Researcher: The target is a DUF1064 domain-containing protein from Eubacteriales.

Target sequence: MPESEKRYYRDVILPKVACGLVVKVQEQIVFELLPEKAYCGLKLPKARYKPDFVLTYEDGTVEIVEVKSRFTRRMQRDYIYRRRLFIDLVAEPRGWKFTEWYADKED

Starting antibody Fv, numbered sequentially along each chain: VH: EVQLVQSGAEVKKPGASVKVSCKASGYTFTTFSIHWVRQAPGQGLEWMGRILSKNGKTNYAQKFQGRVTMTRDTSISTAYMELSRLRSDDTAVYYCARPGFDYWGQGTLVTVSS VL: QSVLTQPPSVSEAPRQRVTISCSGSSSNFEDLEIHWYQQLPGKAPKLLIYYDKYRAAGVSDRFSGSKSGTSASLAISGLQSEDEADYYCAAKLDDYTSYVFGGGTKLTVL

A model of the two together, with the target as the first chain:
Amino acid sequence: MPESEKRYYRDVILPKVACGLVVKVQEQIVFELLPEKAYCGLKLPKARYKPDFVLTYEDGTVEIVEVKSRFTRRMQRDYIYRRRLFIDLVAEPRGWKFTEWYADKED
Amino acid sequence: EVQLVQSGAEVKKPGASVKVSCKASGYTFTTFSIHWVRQAPGQGLEWMGRILSKNGKTNYAQKFQGRVTMTRDTSISTAYMELSRLRSDDTAVYYCARPGFDYWGQGTLVTVSS
Amino acid sequence: QSVLTQPPSVSEAPRQRVTISCSGSSSNFEDLEIHWYQQLPGKAPKLLIYYDKYRAAGVSDRFSGSKSGTSASLAISGLQSEDEADYYCAAKLDDYTSYVFGGGTKLTVL
Repeated sequence: MPESEKRYYRDVILPKVACGLVVKVQEQIVFELLPEKAYCGLKLPKARYKPDFVLTYEDGTVEIVEVKSRFTRRMQRDYIYRRRLFIDLVAEPRGWKFTEWYADKED
Repeated sequence: EVQLVQSGAEVKKPGASVKVSCKASGYTFTTFSIHWVRQAPGQGLEWMGRILSKNGKTNYAQKFQGRVTMTRDTSISTAYMELSRLRSDDTAVYYCARPGFDYWGQGTLVTVSS
Repeated sequence: QSVLTQPPSVSEAPRQRVTISCSGSSSNFEDLEIHWYQQLPGKAPKLLIYYDKYRAAGVSDRFSGSKSGTSASLAISGLQSEDEADYYCAAKLDDYTSYVFGGGTKLTVL
């Protein structure tokens, strides 16, 4: 786990767990966005999305958390497409929250 | 400081009902649910259910479904637990608590005697 | 009925280390997050360990929690007479709303 994710886990997630607001913390959860298929001789692989954290709240709310730097976000060009697909296909239909947390010190 | 203050001890006959109150202070009442846990004399802790303070939604342990009712009044930051058709084995200390069980009420002894 | 099983009692000498176990009867035990509570006589329970291993604020580092496979453990080192209490493990069930408590373990410091 990267240092920025460790910091988010320690400073943001664990206090919510200690007071019972967050009841489940999941990492390494893979969401399948689009199935594999063939088209015009092309073999198209599955489209997947793996957020840094999935938080379940006591009231049933689910929050997806991505821990990013602005630099890392720019260097991961496919992220913005996977994020949009995930939001449209999975998060928004379920009423899930989506949070990007930036580790960079940006004023 | 966070406090949960419960109503006083009660003595009931079998078949009666009891309603225990839990007044919260020191925090925004609607931020956290209220859980109810009981403990019979010399026995362990038994979870009864919880109520979301914000909207009043409840979840009860199956053992108590049909006998327990949890309510709250947000205007006075107070949660209530009512247990009906009391039996002698309902004699216990009844606690309210916040989620995570980091803050507990002082407990309310309910004695059910014939 | 409890899904979490604890020994009814344990005892150990002052300044020694004791371990209290908590095991589940279901195959889903490793998916449960285990919390630990101390209950002194006549008092409400006090949170010691949450989410398997994290100490609550103000809890001595003599208390530690761990979880492995089919069991979880609370360890208390440097035993003191004030550690005599009942200890409970607890977990949130898979509906993320219901709780279950273990049957409790009475600790005696001899």

Modeller: All structures and changes in binding here are predictions, not measurements.

Researcher: Light-chain E33 forms a salt bridge with target K24, Y51 contacts target V17 and V25, and Y54 lies against target Y9 and L14. Can light-chain E33Y/Y51M/Y54W out-bind the starting design?

Modeller: Yes, it is predicted to, and becomes the running best. Y33 packs against target V23 and K24 and hydrogen-bonds to the V25 backbone, as Y51 formerly did. M51 keeps both valine contacts, and W54 keeps L14. Aromatic packing on this strand may outweigh the lost salt bridge, though no swap is isolated.

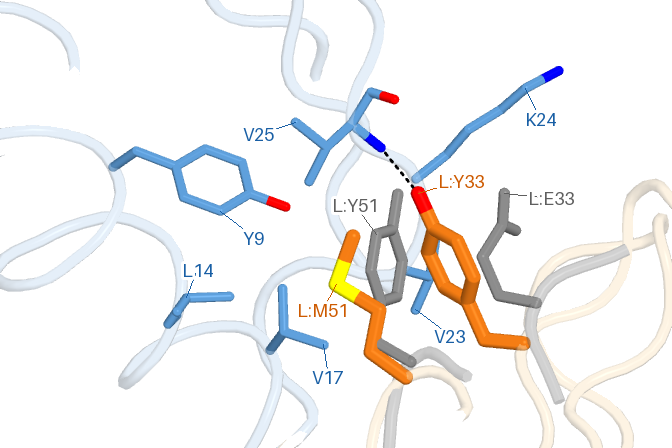
Light-chain Y51M and E33Y near target V17 and V23 to V25, with old side chains gray, new ones orange and target residues blue. Dashes in these pictures mark polar contacts in a single prediction; the text goes by what most predictions agree on, which may be fewer bonds.

Researcher: Heavy-chain T31 grazes target L21. Heavy-chain S33 and light-chain K92 engage target E58, and light-chain Y96 covers target V23 and K24. Should heavy-chain T31L/S33G with light-chain K92T/Y96K go into affinity maturation?

Modeller: No; it seems to undermine predicted binding badly. No reliable pose emerges. E58 probably misses its hydroxyl and positive partners.

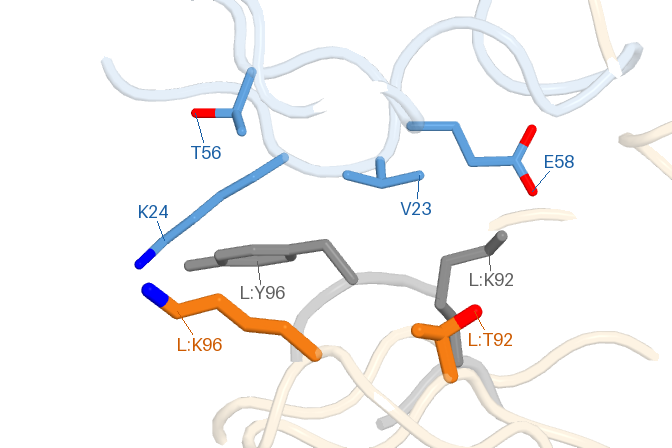
Light-chain Y96K/K92T, overlaid on the earlier pose, near target V23, K24 and E58.

Researcher: Heavy-chain R50 now only brushes target E58. Light-chain Y50 covers target L14, V17 and A18, W54 touches L14, and Y96 hydrogen-bonds to target K24. Does heavy-chain R50N with light-chain Y50R/W54Y/Y96F hurt or help?

Modeller: It hurts predicted binding greatly, leaving the placement uncertain. Arginine's charge may suit that hydrophobic helix face poorly.

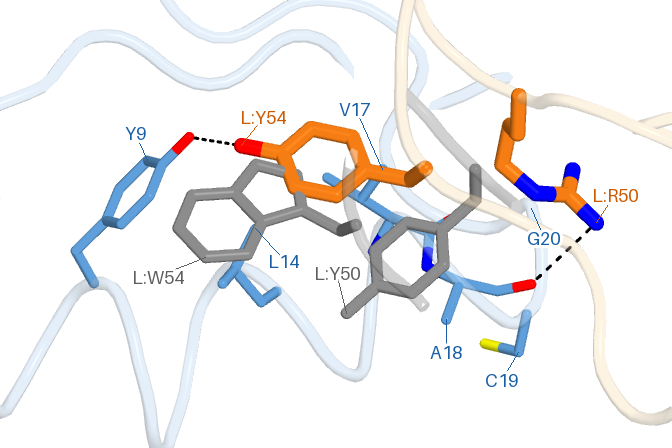
Light-chain Y50R/W54Y near target L14, V17 and A18.

Researcher: Heavy-chain P99 rests on target G20 and E58, light-chain M51 on target V17 and V25, and light-chain W54 on target L14. Does heavy-chain P99T with light-chain M51Y/W54Y hold the target more firmly?

Modeller: No, far less firmly in the model. T99 adds a hydrogen bond to target E58 and Y51 bonds to the V25 backbone, but light-chain Y33 loses its hold on the strand. The two tyrosines may compete for that backbone.

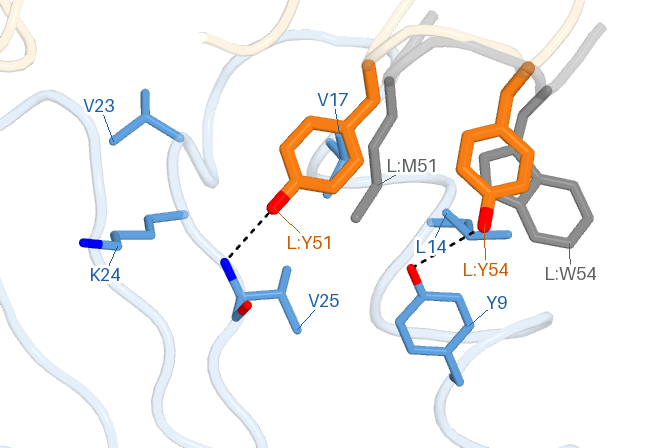
Light-chain M51Y/W54Y near target L14, V17 and V25.

Researcher: Heavy-chain L52 touches target D59, light-chain Y33 lines target V23 to V25, and light-chain W54 meets target L14. Can heavy-chain L52S with light-chain Y33N/W54G out-bind the running best?

Modeller: No, it is predicted to fall far short, with no dependable pose. All three side chains shrink, presumably sacrificing packing.

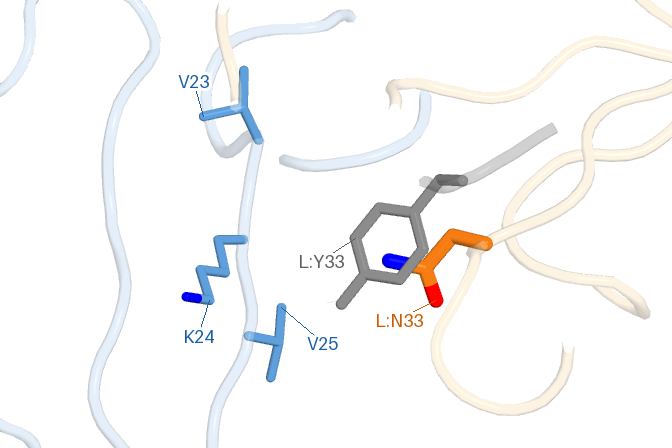
Light-chain Y33N beside target V23, K24 and V25.

Researcher: Heavy-chain F32 packs against target C19 and L21, and R50 skims target E58. Light-chain Y33 and Y96 share target V23 and K24. Should heavy-chain F32W/R50I with light-chain Y33I/Y96H go forward?

Modeller: No; computed binding drops sharply, and the docking is unresolved. Isoleucine cannot supply Y33's hydrogen bond, which may contribute.

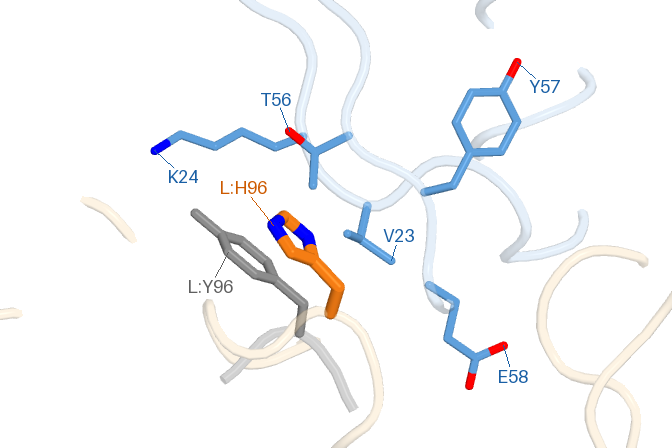
Light-chain Y96H, overlaid on the earlier pose, near target V23 and K24.

Researcher: Heavy-chain H35 hydrogen-bonds to target E58, and L52 meets target D59. Light-chain Y50 covers the target's helix, and Y96 its V23 and K24. Say whether heavy-chain H35Q/L52Y with light-chain Y50M/Y96D hurts or helps.

Modeller: It hurts severely in the prediction. M50 keeps the helix contacts and Y52 bonds to the backbone of target E58, but Q35 hardly reaches E58, D96 disengages, and light-chain K92 loses its salt bridge. Weaker anchoring of E58 is a plausible cause.

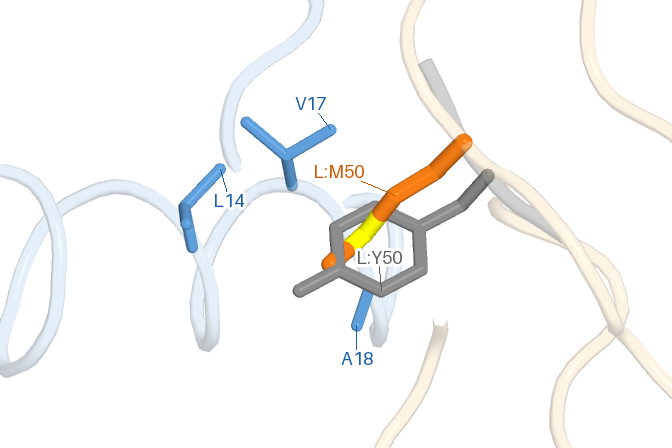
Light-chain Y50M against target L14, V17 and A18.

Researcher: Heavy-chain F32, L52 and P99 contact target C19 to L21, E58 and D59, while G100 brushes target A18 to G20. Does heavy-chain F32V/L52M/P99D/G100E give a firmer hold?

Modeller: No, a much weaker one is expected, and no convincing pose appears. Two new acids near target E58 could repel it, and glutamate may not fit in glycine's space.

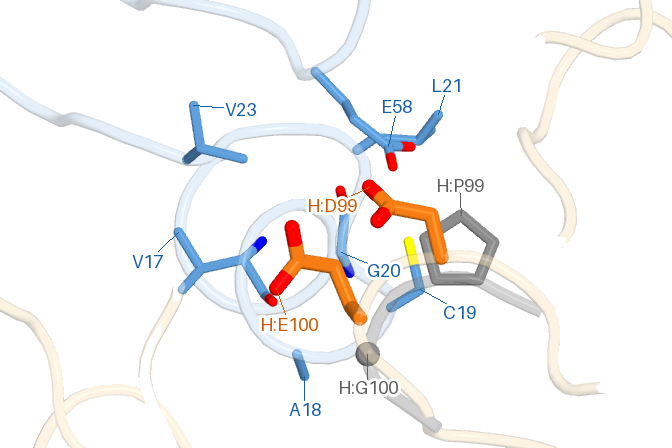
Heavy-chain P99D/G100E, overlaid on the earlier pose, near target C19, G20 and E58.

Researcher: Heavy-chain P99 sits on target G20 and E58. Light-chain Y33 and M51 both contact target V25. Can heavy-chain P99N with light-chain Y33R/M51Y beat the running best?

Modeller: No, it trails far behind in the prediction, without a trustworthy pose. Arginine would face target K24's like charge, and losing proline may loosen CDR-H3.

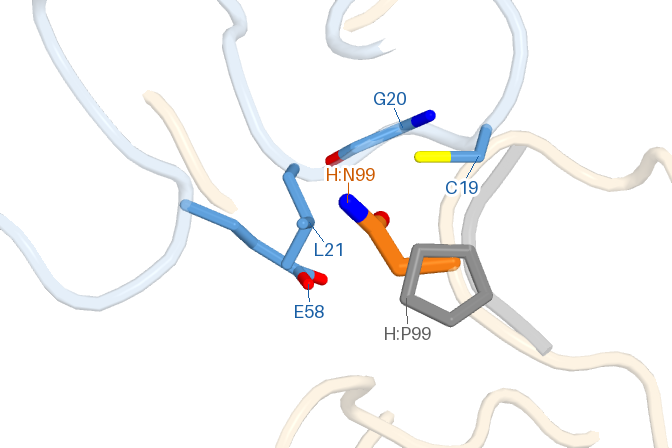
Heavy-chain P99N, overlaid on the earlier pose, near target G20 and E58.

Researcher: Should heavy-chain P99H with light-chain Y50L/K92L advance? The proline touches target G20 and E58, the tyrosine covers the target's helix, and the lysine pairs with E58.

Modeller: No; modelled binding suffers heavily, and the orientation is uncertain. Leucine cannot form the salt bridge, and histidine may crowd the target's loop.

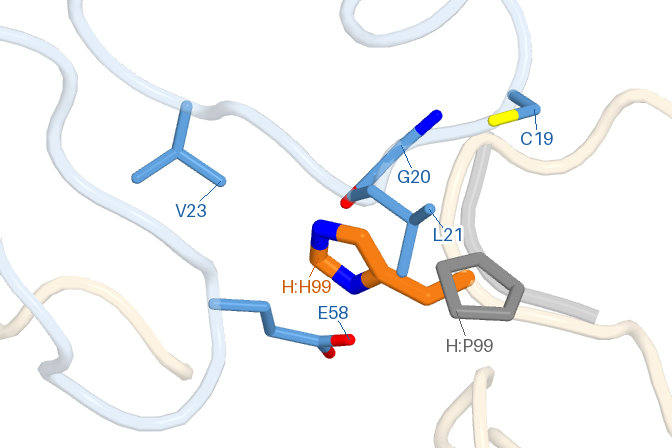
Heavy-chain P99H, overlaid on the earlier pose, near target G20 and E58.

Researcher: Heavy-chain F32 contacts target C19 and L21, and L52 target D59. Light-chain W54 touches target L14, while D94 has no lasting contact. Does heavy-chain F32L/L52F with light-chain W54Y/D94L hurt or help?

Modeller: It helps predicted binding and becomes the running best. L32 keeps both contacts, F52 spans target E58 and D59, and Y54 hydrogen-bonds to target Y9. L94 stays uninvolved, and light-chain Y96 loses its bond to target K24. Heavy-chain G100 gains a backbone-to-backbone bond with target C19, and D102 reaches A18. CDR-H3 may sit more snugly, but no single swap can take the credit.

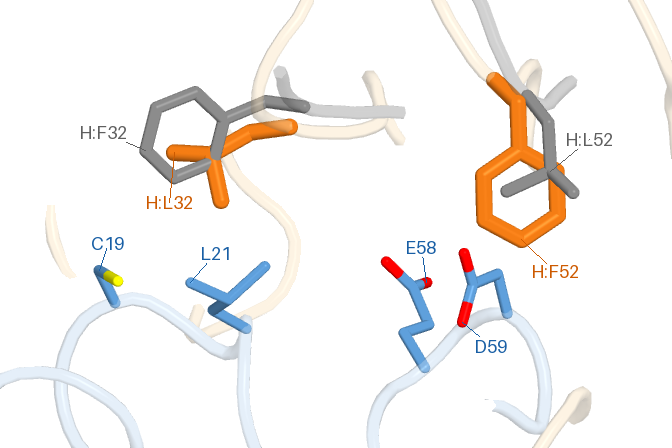
Heavy-chain F32L/L52F near target C19, L21, E58 and D59.

Researcher: Heavy-chain L32 meets target C19 and L21, S33 bonds to target E58, and light-chain Y96 covers target V23 and K24. Does heavy-chain L32P/S33G with light-chain Y96F bind more firmly?

Modeller: No, far less firmly by prediction, with no settled pose. Proline beside glycine could reshape CDR-H1, and the serine's hydroxyl is gone.

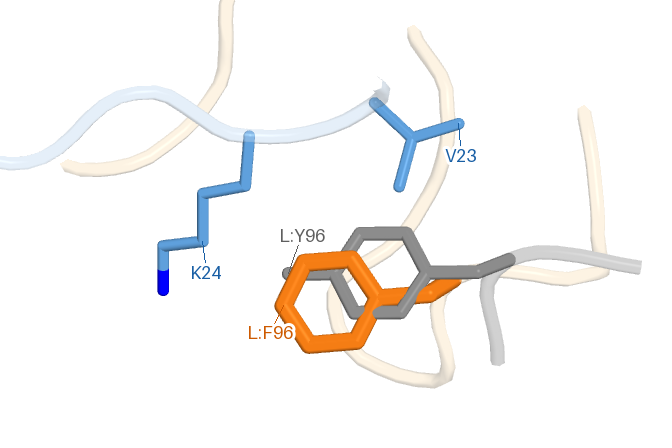
Light-chain Y96F beside target V23 and K24.

Researcher: Heavy-chain R98 grazes target C19. Light-chain Y33 and Y54 bond to target V25 and Y9 respectively, and Y96 lies on target V23 and K24. Can heavy-chain R98Q with light-chain Y33F/Y54K/Y96F out-bind the running best?

Modeller: No, it is computed to fall well short and cannot be placed reliably. Losing the two hydrogen-bonding hydroxyls may matter.

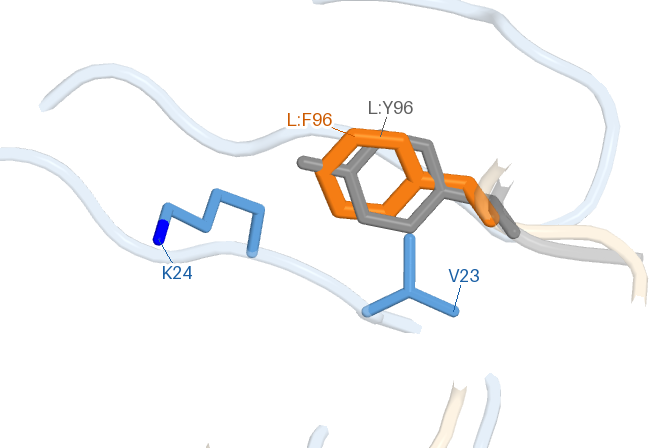
Light-chain Y96F, overlaid on the earlier pose, beside target V23 and K24.

Researcher: Heavy-chain F52 spans target E58 and D59, light-chain Y33 lines the target's strand, and light-chain K92 contacts target V23 and E58. Should heavy-chain F52L with light-chain Y33E/K92A be kept?

Modeller: No; predicted binding is much poorer. L52 retains both contacts, but E33 only skims the strand and A92 loses touch. Heavy-chain S33 and R50 gain backbone-mediated bonds to target E58, while H35 loses its bond. The lost ring and charge are likely contributors.

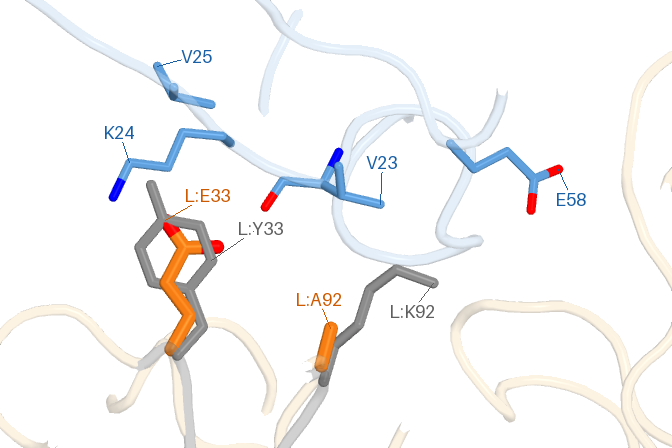
Light-chain Y33E/K92A near target V23 to V25 and E58.

Researcher: Does heavy-chain P99N with light-chain Y33R/M51Y hurt or help on this newer background? The proline still meets target G20 and E58, and the other two target V25.

Modeller: It again hurts predicted binding greatly, with no credible pose. The intervening swaps apparently cannot compensate.

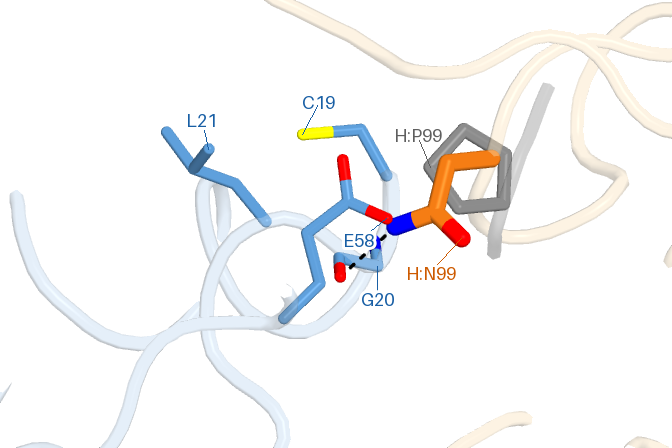
Heavy-chain P99N near target G20 and E58.

Researcher: Heavy-chain L32, P99 and D102 together cover target A18 to L21, and F52 lies on target E58 and D59. Does heavy-chain L32R/F52Y/P99E/D102K tighten the hold?

Modeller: No, the modelled hold is far weaker and the pose indeterminate. Arginine would face nonpolar target residues, and glutamate could repel E58.

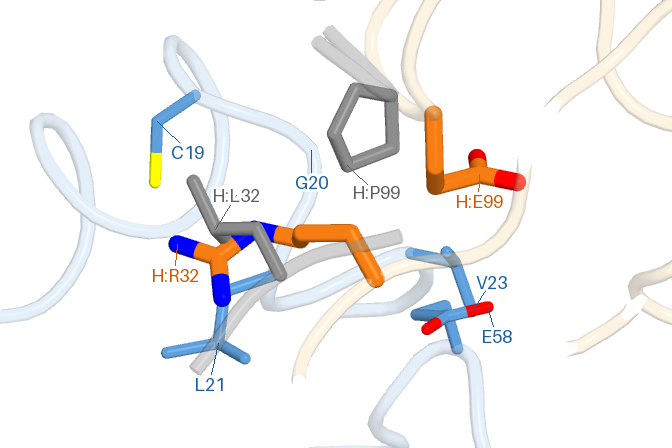
Heavy-chain L32R/P99E near target C19, L21 and E58.

Researcher: Heavy-chain L32 touches target C19 and L21, and F52 target E58 and D59. Light-chain M51 contacts target V17 and V25, and K92 pairs with E58. Can heavy-chain L32F/F52L with light-chain M51Y/K92A out-bind the running best?

Modeller: No, it is predicted to fall far short. Y51 regains its bond to the target's V25 backbone, but F32 keeps only C19, L52 only D59, and A92 nothing steady. Heavy-chain H35 and G100 lose their hydrogen bonds. As in the other K92A mutant, the network around target E58 rearranges, suggesting that lysine helps organize it.

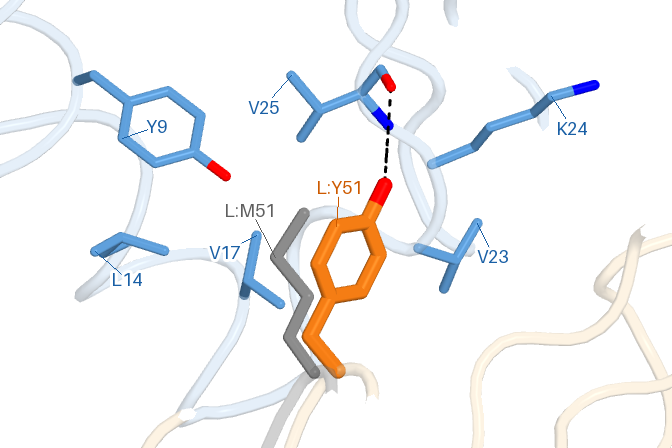
Light-chain M51Y near target V17 and V25.

Researcher: Which design is best overall?

Modeller: The one carrying heavy-chain F32L/L52F and light-chain E33Y/Y51M/D94L, with light-chain position 54 back at tyrosine. Its interface is confidently modelled, and its predicted binding is far better than the start's.

Final sequence: VH: EVQLVQSGAEVKKPGASVKVSCKASGYTFTTLSIHWVRQAPGQGLEWMGRIFSKNGKTNYAQKFQGRVTMTRDTSISTAYMELSRLRSDDTAVYYCARPGFDYWGQGTLVTVSS VL: QSVLTQPPSVSEAPRQRVTISCSGSSSNFEDLYIHWYQQLPGKAPKLLIYMDKYRAAGVSDRFSGSKSGTSASLAISGLQSEDEADYYCAAKLLDYTSYVFGGGTKLTVL

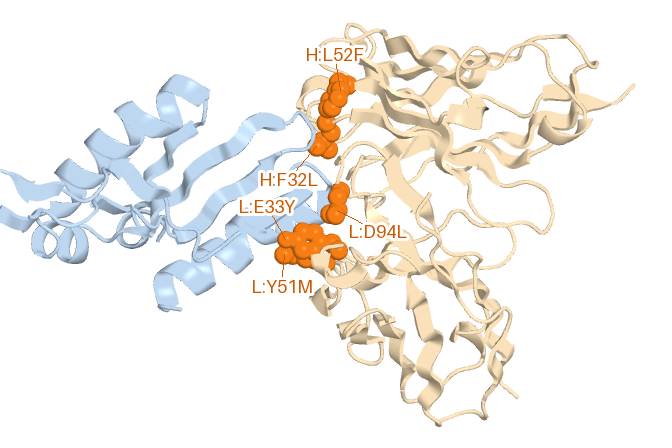
The final complex, with the target pale blue, the binder pale orange and side chains that differ from the start as orange spheres.

Researcher: What does this target want from a binder?

Modeller: The predictions favor surrounding target E58 with hydrogen-bond donors and positive charge: heavy-chain S33, H35 and R50 and light-chain K92, with heavy-chain F52 packing alongside. On the target's V23 to V25 strand, they favor tyrosines at light-chain 33 and 96, with methionine at 51 leaving the backbone bond to Y33. The target's helix suits aromatic light-chain Y50 and Y54, and its C19 to L21 stretch suits nonpolar heavy-chain L32 and compact P99 and G100.

They disfavor removing E58's partners, placing acids near it, putting charges on hydrophobic patches, and replacing heavy-chain P99 or light-chain Y33. Every mutant combines several swaps, so these preferences for individual positions remain inferences.